The target is an OmpA-like domain-containing protein from a Deltaproteobacteria bacterium.

Target sequence: MPEPVPEPEPEPAVVKEVEEEVVVVEVPEKIVLRGINFDFDKSDIKPEFVPVLDEAVEILKEHPDTNVIIEGHTDWTGTEKYNQGLSERRAASVFNYLVEKGISQNSLETVGYGEAAPIADNHTQEGRSMNRRVVFKILD

Starting minibinder sequence: MSAERRRRRRARRYEAELVRLRYTFRRLLSGDRRPGEPPPGPAERRAVLRDLAERFREALRAIPDGRYTPEGREALAEIERLLAAQ

The predicted pose of the binder on its target:
Amino acid sequence: MPEPVPEPEPEPAVVKEVEEEVVVVEVPEKIVLRGINFDFDKSDIKPEFVPVLDEAVEILKEHPDTNVIIEGHTDWTGTEKYNQGLSERRAASVFNYLVEKGISQNSLETVGYGEAAPIADNHTQEGRSMNRRVVFKILD
Amino acid sequence: MSAERRRRRRARRYEAELVRLRYTFRRLLSGDRRPGEPPPGPAERRAVLRDLAERFREALRAIPDGRYTPEGREALAEIERLLAAQ
Repeated sequence: MPEPVPEPEPEPAVVKEVEEEVVVVEVPEKIVLRGINFDFDKSDIKPEFVPVLDEAVEILKEHPDTNVIIEGHTDWTGTEKYNQGLSERRAASVFNYLVEKGISQNSLETVGYGEAAPIADNHTQEGRSMNRRVVFKILD
Repeated sequence: MSAERRRRRRARRYEAELVRLRYTFRRLLSGDRRPGEPPPGPAERRAVLRDLAERFREALRAIPDGRYTPEGREALAEIERLLAAQ
């Protein structure tokens, strides 16, 4: 099988005498944490999302230097003031879960965006379900 | 730890405030509303714009170089232009 060839050359740092010995370049591991969703007007973690948060716990334990913002969101039903509180409670639920599982409080921050940062159309039931969420932002 | 942590928490709150203010402004402009939500009358609309401008100024003063400050400055400039045209 002939060898295909060309990727854009990585840094030539080194030395590649025998076909394709790759010089080790320290690339920071990219961390991605899955978010979870919530039922209407609820901030409790649904049982189906516990495995998602447990995976996040495992990843964060493997990367103790990683700092994370826990971002809470709602759909647009209700007042903006009420939704601010609900989004904060959602972020707090996830924060508390991670801390109870051993993640350092110093690695975690929370913020609630209320209804102000939708990712889907609030005019549809499906879109509202997608907006009722907590997501993670990895800090550098 | 407590002072630096409190400063970061305050910055996060103002960052979220910029996002919320921009959302309220965009909805006011677009007219996108919940089913059954009445549109504001002209006087209420002007009052909302003035309130948004003041809140934008406070948040931008508090976090002059944050994640959403460029968008916040742009929104504030547009609000001020709208108020001046009335």

None of these binders was made or tested, and all structures and binding effects are computed predictions.

The first design, R67Y, was predicted to be tolerated, scoring about level with the starting binder. Arg67, in a binder loop, had formed a salt bridge with target Glu71 while resting against target Lys137, which shares its positive charge. Tyrosine made no lasting contact. Giving up an attraction and a repulsion together may have roughly cancelled out. The starting design remained the running best.

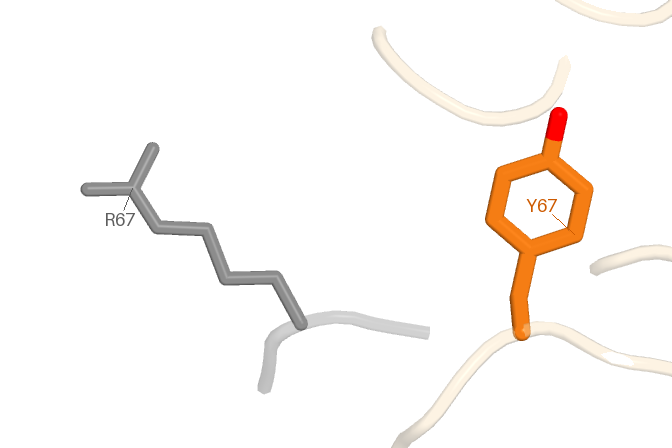
R67Y, with no target residue near enough to draw; close-ups show the old side chain in gray, the new one in orange and any target residues in blue. Throughout, dashed lines are the polar contacts of just the one model drawn; the text counts only contacts that most of the models share.

Y23G was inferior by the score. From the binder's first helix, Tyr23 had lain against target Glu80, Glu115 and Ala116 and hydrogen-bonded to Glu115. Glycine only grazed Ala116, and binder Val19 lost its own contact with that residue. The likely cost was the removal of a side chain that supplied both a broad packing surface and a polar tip.

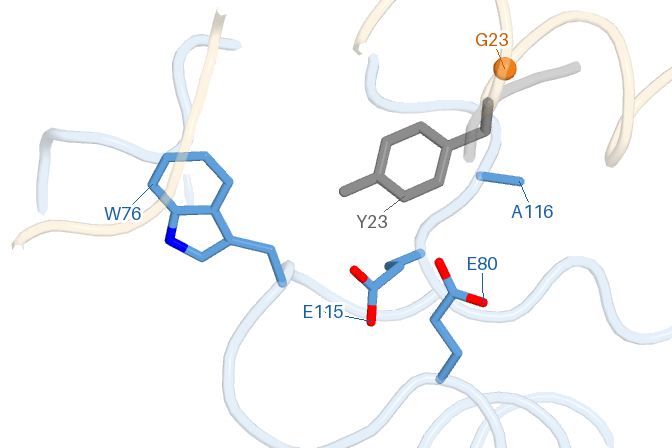
Y23G, with target Trp76, Glu80, Glu115 and Ala116.

The score was essentially unchanged by R67P. Like tyrosine, proline gave up the contacts with target Glu71 and Lys137, and binder Arg5 also lost its hydrogen bond to target Asn106. With two such different replacements accepted, Arg67 appeared to contribute little on balance.

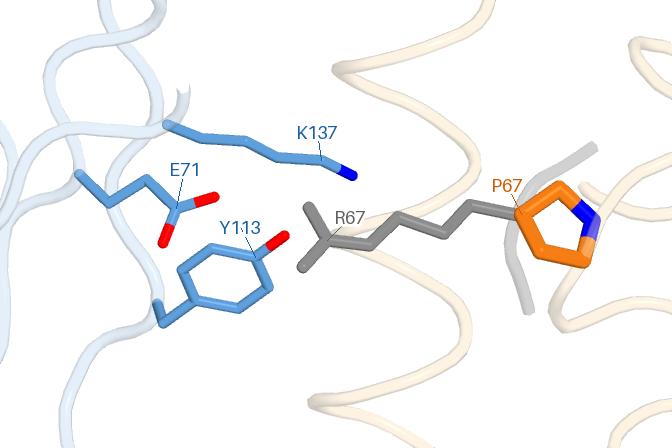
R67P, with target Glu71, Tyr113 and Lys137.

R12G was predicted to be damaging. Arg12, on the first helix, had reached the target's strands, lying against Ile69 and pairing with the negative charge of Glu109. Glycine did neither, and the bond from binder Arg5 to target Asn106 disappeared again. Lost contact with the strands could explain the result, as could glycine's tendency to loosen a helix.

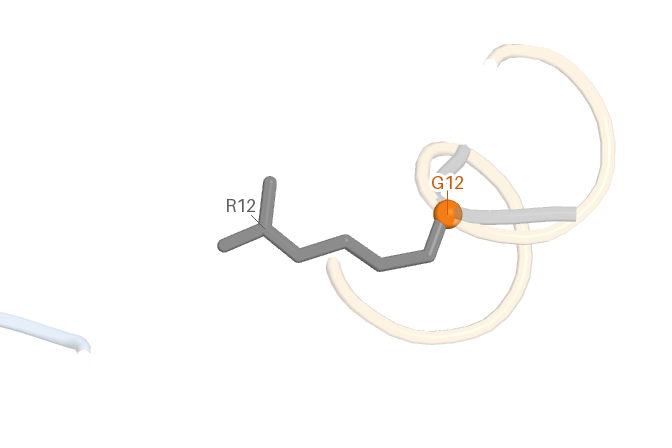
R12G, with the old binder overlaid on the new pose and no target residue close enough to draw.

A16V proved superior by the score. Both alanine and valine at this first-helix position sat against target Tyr113, but valine offers an aromatic ring more nonpolar surface. Binder Arg12 also gained contact with target Val111, while binder Arg5 lost its bond to target Asn106 and binder Arg20 eased away from target Ala116. A snugger fit around Tyr113 and Val111 plausibly outweighed those losses. This design became the running best, and Val16 was carried forward.

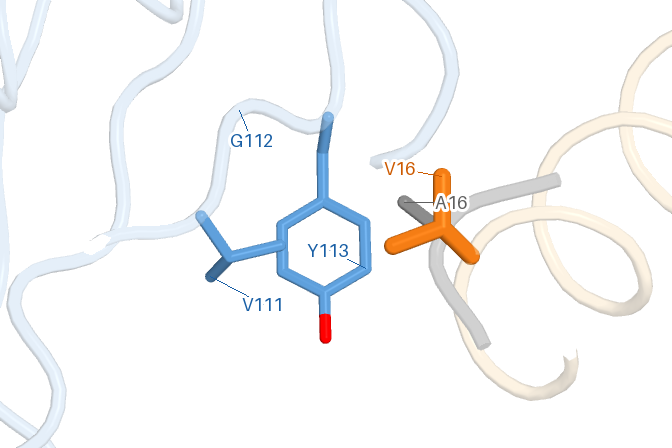
A16V, with target Val111, Gly112 and Tyr113.

R6L made no appreciable difference to the score. Neither arginine nor leucine at this site, early in the first helix, held a contact with the target. Swapping a charge for a hydrophobic group therefore had little to act on at the interface, and Arg6 was kept.

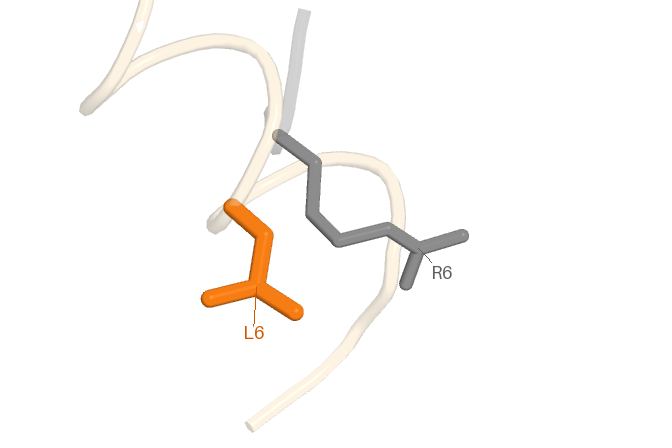
R6L, with no target residue close enough to draw.

Y23V was predicted to be severely damaging. In the running best, binder Tyr23 hydrogen-bonded to target Glu115 and lay along the loop residues Glu115, Ala116 and Pro118. With valine, the binder settled into a different pose, in which position 23 met target Tyr113 and Ala116. A short, branched side chain with no hydrogen-bonding group apparently could not hold the original arrangement.

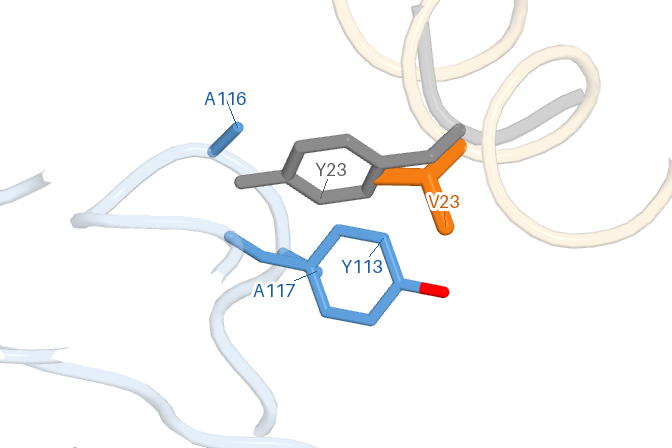
Y23V, with the old binder overlaid on the new pose, beside target Tyr113, Ala116 and Ala117.

By the score, R20N was inferior to the running best. Arg20, on the first helix, had only brushed target Gln84 and Ala116, whereas asparagine sat properly against Ala116. These contacts did not explain the decline. Asparagine is less comfortable in a helix than arginine, which is one possible cause.

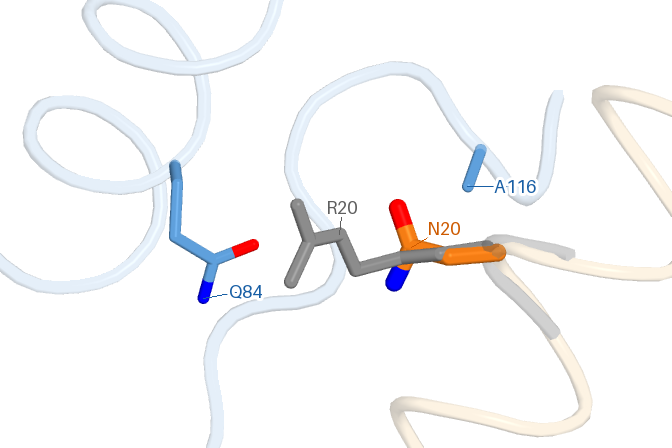
R20N, with target Gln84 and Ala116.

R12Q was predicted to be tolerated, with little change either way. Glutamine surrendered arginine's salt bridge to target Glu109 and its contact with Ile69, but stayed against Val111 and added a hydrogen bond to the backbone of Thr110. Farther off, binder Asp32 lost contact with target Trp76. Read alongside R12G, this suggested that position 12 needed a side chain able to reach the target, though not necessarily a charged one. The running best retained Arg12.

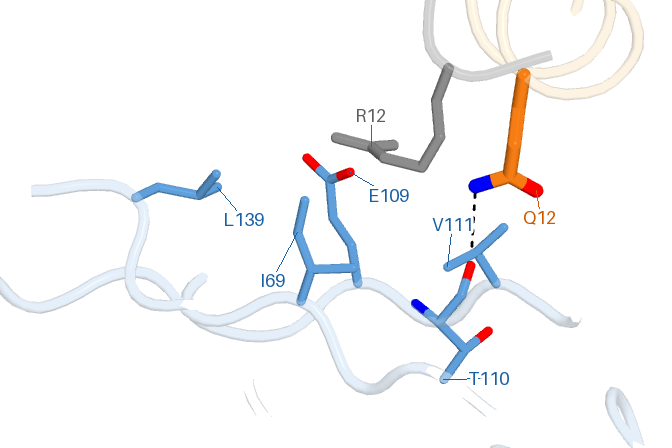
R12Q, with target Ile69, Glu109, Thr110, Val111 and Leu139.

The design R9Y+V16L+Y23F+R27A was far inferior by the score. No reliable pose emerged, so its new contacts could not be read. All four sites lay on the first helix. Arg9 had made no stable contact, Val16 had rested on target Tyr113, and Tyr23 and Arg27 had both bonded to target Glu115. Phenylalanine lacks tyrosine's hydroxyl and alanine lacks arginine's charge, so losing two partners for Glu115 was a plausible cause, although no single replacement could be blamed.

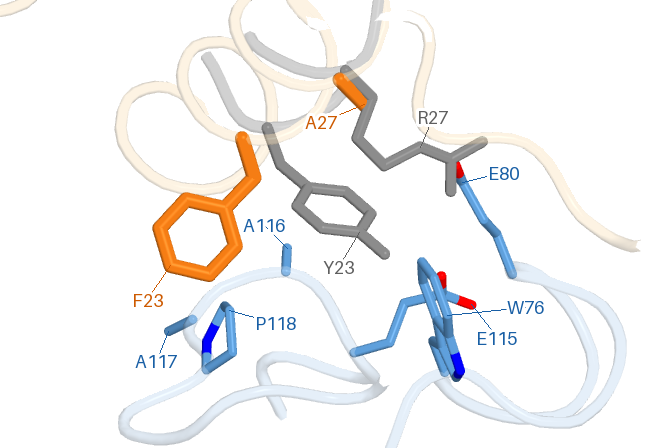
Y23F and R27A, overlaid on the earlier pose, with target residues including Trp76, Glu115, Ala116 and Pro118.

For V16N+Y23H+R34I+R67D, the prediction was heavy damage. Here too the binder could not be placed with confidence. Binder Arg34 had reached from a loop to pair with target Glu115, lie against Trp76 and hydrogen-bond to the backbone of Trp76 and Gly78. Isoleucine can make none of those polar interactions. The design also put a polar group in place of Val16, shortened the ring side chain at 23 and reversed the charge that had faced target Glu71. Their separate effects remained unknown.

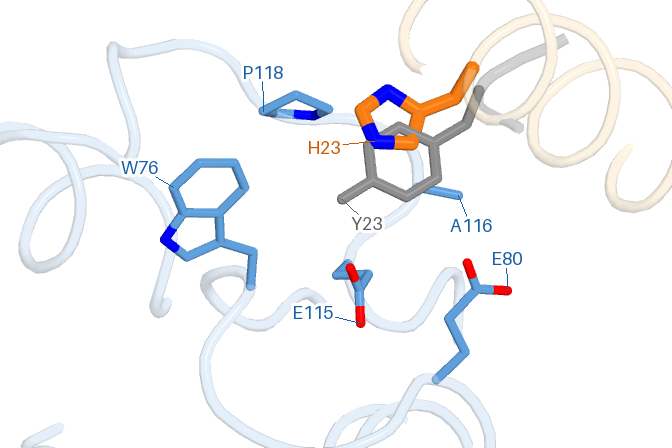
Y23H, overlaid on the earlier pose, with target Trp76, Glu80, Glu115, Ala116 and Pro118.

R20Y+Y23L+R34Q+R67F scored far below the running best. The binder adopted another pose, in which its Tyr20 hydrogen-bonded to target Glu88 and the Gly112 backbone and lay against Val111. Binder Leu23 met target Tyr113, binder Phe67 rested on target Lys137 and Leu139, and binder Gln34 just grazed target Lys81. Positions 23 and 34 had thus both left target Glu115. The new contacts seemingly could not make up for the old grip on that loop, though the four effects could not be separated.

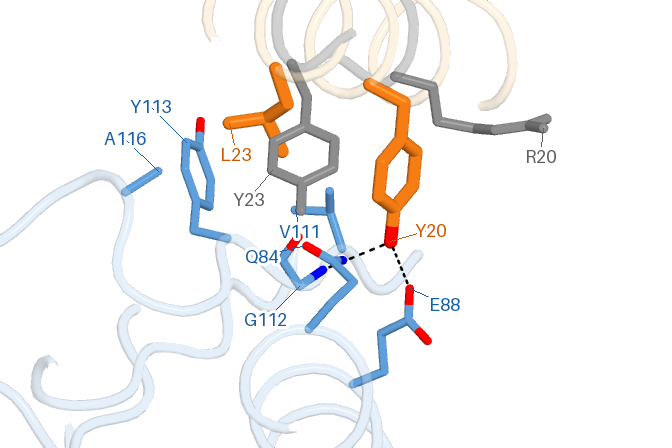
Y23L and R20Y, with the old binder overlaid on the new pose, beside target Gln84, Glu88, Val111, Gly112, Tyr113 and Ala116.

With R5F, the score stayed about where it was. Near the start of the first helix, Arg5 had been only loosely in touch with target Asn106 and Glu109, and phenylalanine was just as loosely in touch with Leu108. One marginal contact had been traded for another, and the replacement was not kept.

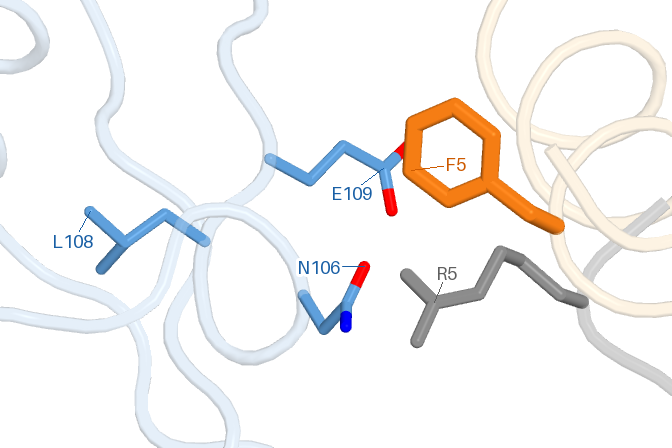
R5F, with target Asn106, Leu108 and Glu109.

Y23W was predicted to be damaging, though less so than valine at the same site. Tryptophan still covered target Ala116 and Pro118, but lost both the packing and the hydrogen bond with Glu115. Binder Asp32 also came away from target Trp76. A large ring alone was apparently insufficient, and tyrosine's shape and terminal hydroxyl seemed better matched to this loop.

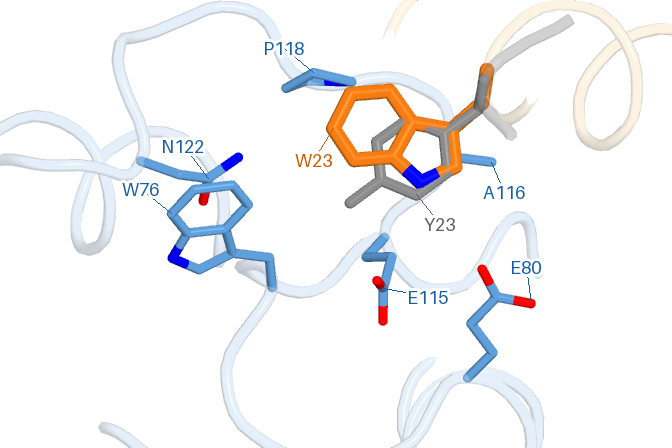
Y23W, with target Trp76, Glu80, Glu115, Ala116, Pro118 and Asn122.

V19M was tolerated in the prediction, with no clear gain. On the first helix, Val19 had sat against target Tyr113 and Ala116, while the longer methionine kept Tyr113 and reached Ala117 instead. Binder Arg12 lost contact with target Val111, and binder Arg67 no longer rested on target Lys137. The site appeared to accept either nonpolar side chain, and Val19 stayed.

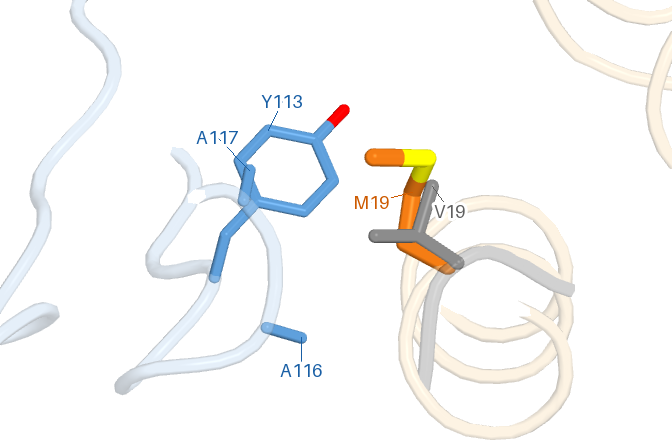
V19M, with target Tyr113, Ala116 and Ala117.

R12H+Y23L+T24S+R67Q came out greatly inferior by the score. It yielded no trustworthy pose. The design replaced the binder arginines that had paired with target Glu109 and Glu71, a threonine that had only skimmed target Glu80, and the tyrosine bonded to target Glu115. The earlier single replacements made the loss of Tyr23 a reasonable suspect, but leucine was never tried there alone.

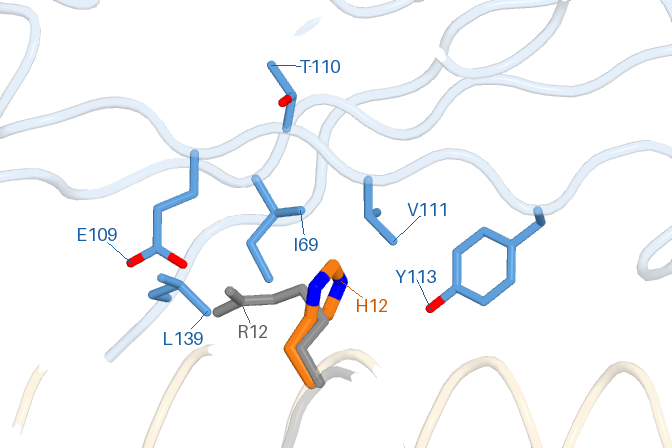
R12H, overlaid on the earlier pose, with target residues including Ile69, Glu109, Val111 and Tyr113.

F25L+P39A+D65A+E71R was predicted to be advantageous. Position 25, on the first helix, and loop positions 39 and 65 had no steady target contact before or after. Binder Glu71, on the third helix, had none either, but the new Arg71 formed a salt bridge with the target's own Glu71 and a hydrogen bond to target Tyr113, while lying near the like charge of target Lys137. Binder Arg67 withdrew from Glu71 and Lys137. Elsewhere, binder Glu15 gained a hydrogen bond to target Tyr113, and binder Arg8 came to rest on target Leu139. Richer bonding around Tyr113 may have helped, but no replacement was tested separately, so the gain belonged to the group. All four were kept in the new running best.

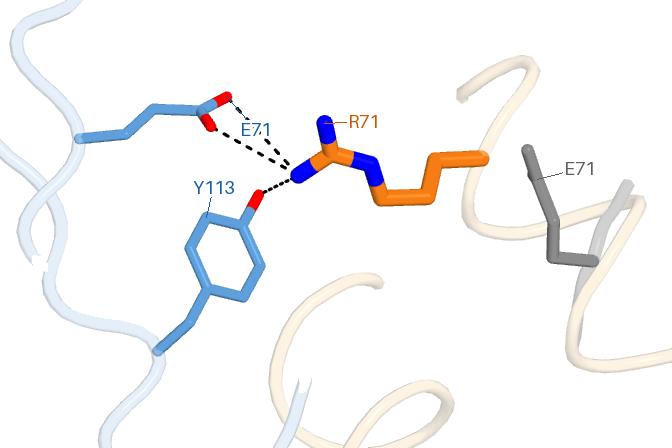
E71R, with the old binder overlaid on the new pose, beside target Glu71 and Tyr113.

The best design overall was A16V+F25L+P39A+D65A+E71R, which was superior to the start by the score and had a confidently predicted interface.

Its sequence: MSAERRRRRRARRYEVELVRLRYTLRRLLSGDRRPGEPAPGPAERRAVLRDLAERFREALRAIPAGRYTPRGREALAEIERLLAAQ

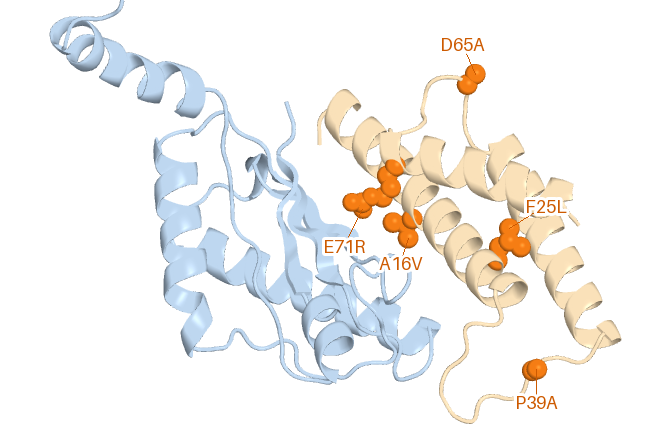
The whole final complex, with the target in pale blue, the binder in pale orange and the side chains that differ from the start as orange spheres.

Taken together, the predictions favor a binder that lays its first helix across the target's strands and the loop from Tyr113 to Pro118. The clearest preference is for tyrosine at binder position 23, packing along that loop and hydrogen-bonding to target Glu115. Binder Arg27 and Arg34 add salt bridges to the same glutamate and, with Asp32, sit against target Trp76. They look worth preserving, although neither arginine was changed alone.

Around target Tyr113, the predictions favor nonpolar side chains: valine over alanine at binder position 16, and valine or methionine at 19. Hydrogen bonds from binder Glu15 and Arg71 accompany them in the best design, with their individual value unproven. Position 12 is best served by a long polar side chain, such as arginine or glutamine, that reaches target Val111. Positions 5, 6 and 67 appear permissive.

The changes predicted to be worth avoiding are glycine at 12, asparagine in place of Arg20, and any replacement of Tyr23, especially alongside the loss of another partner for target Glu115.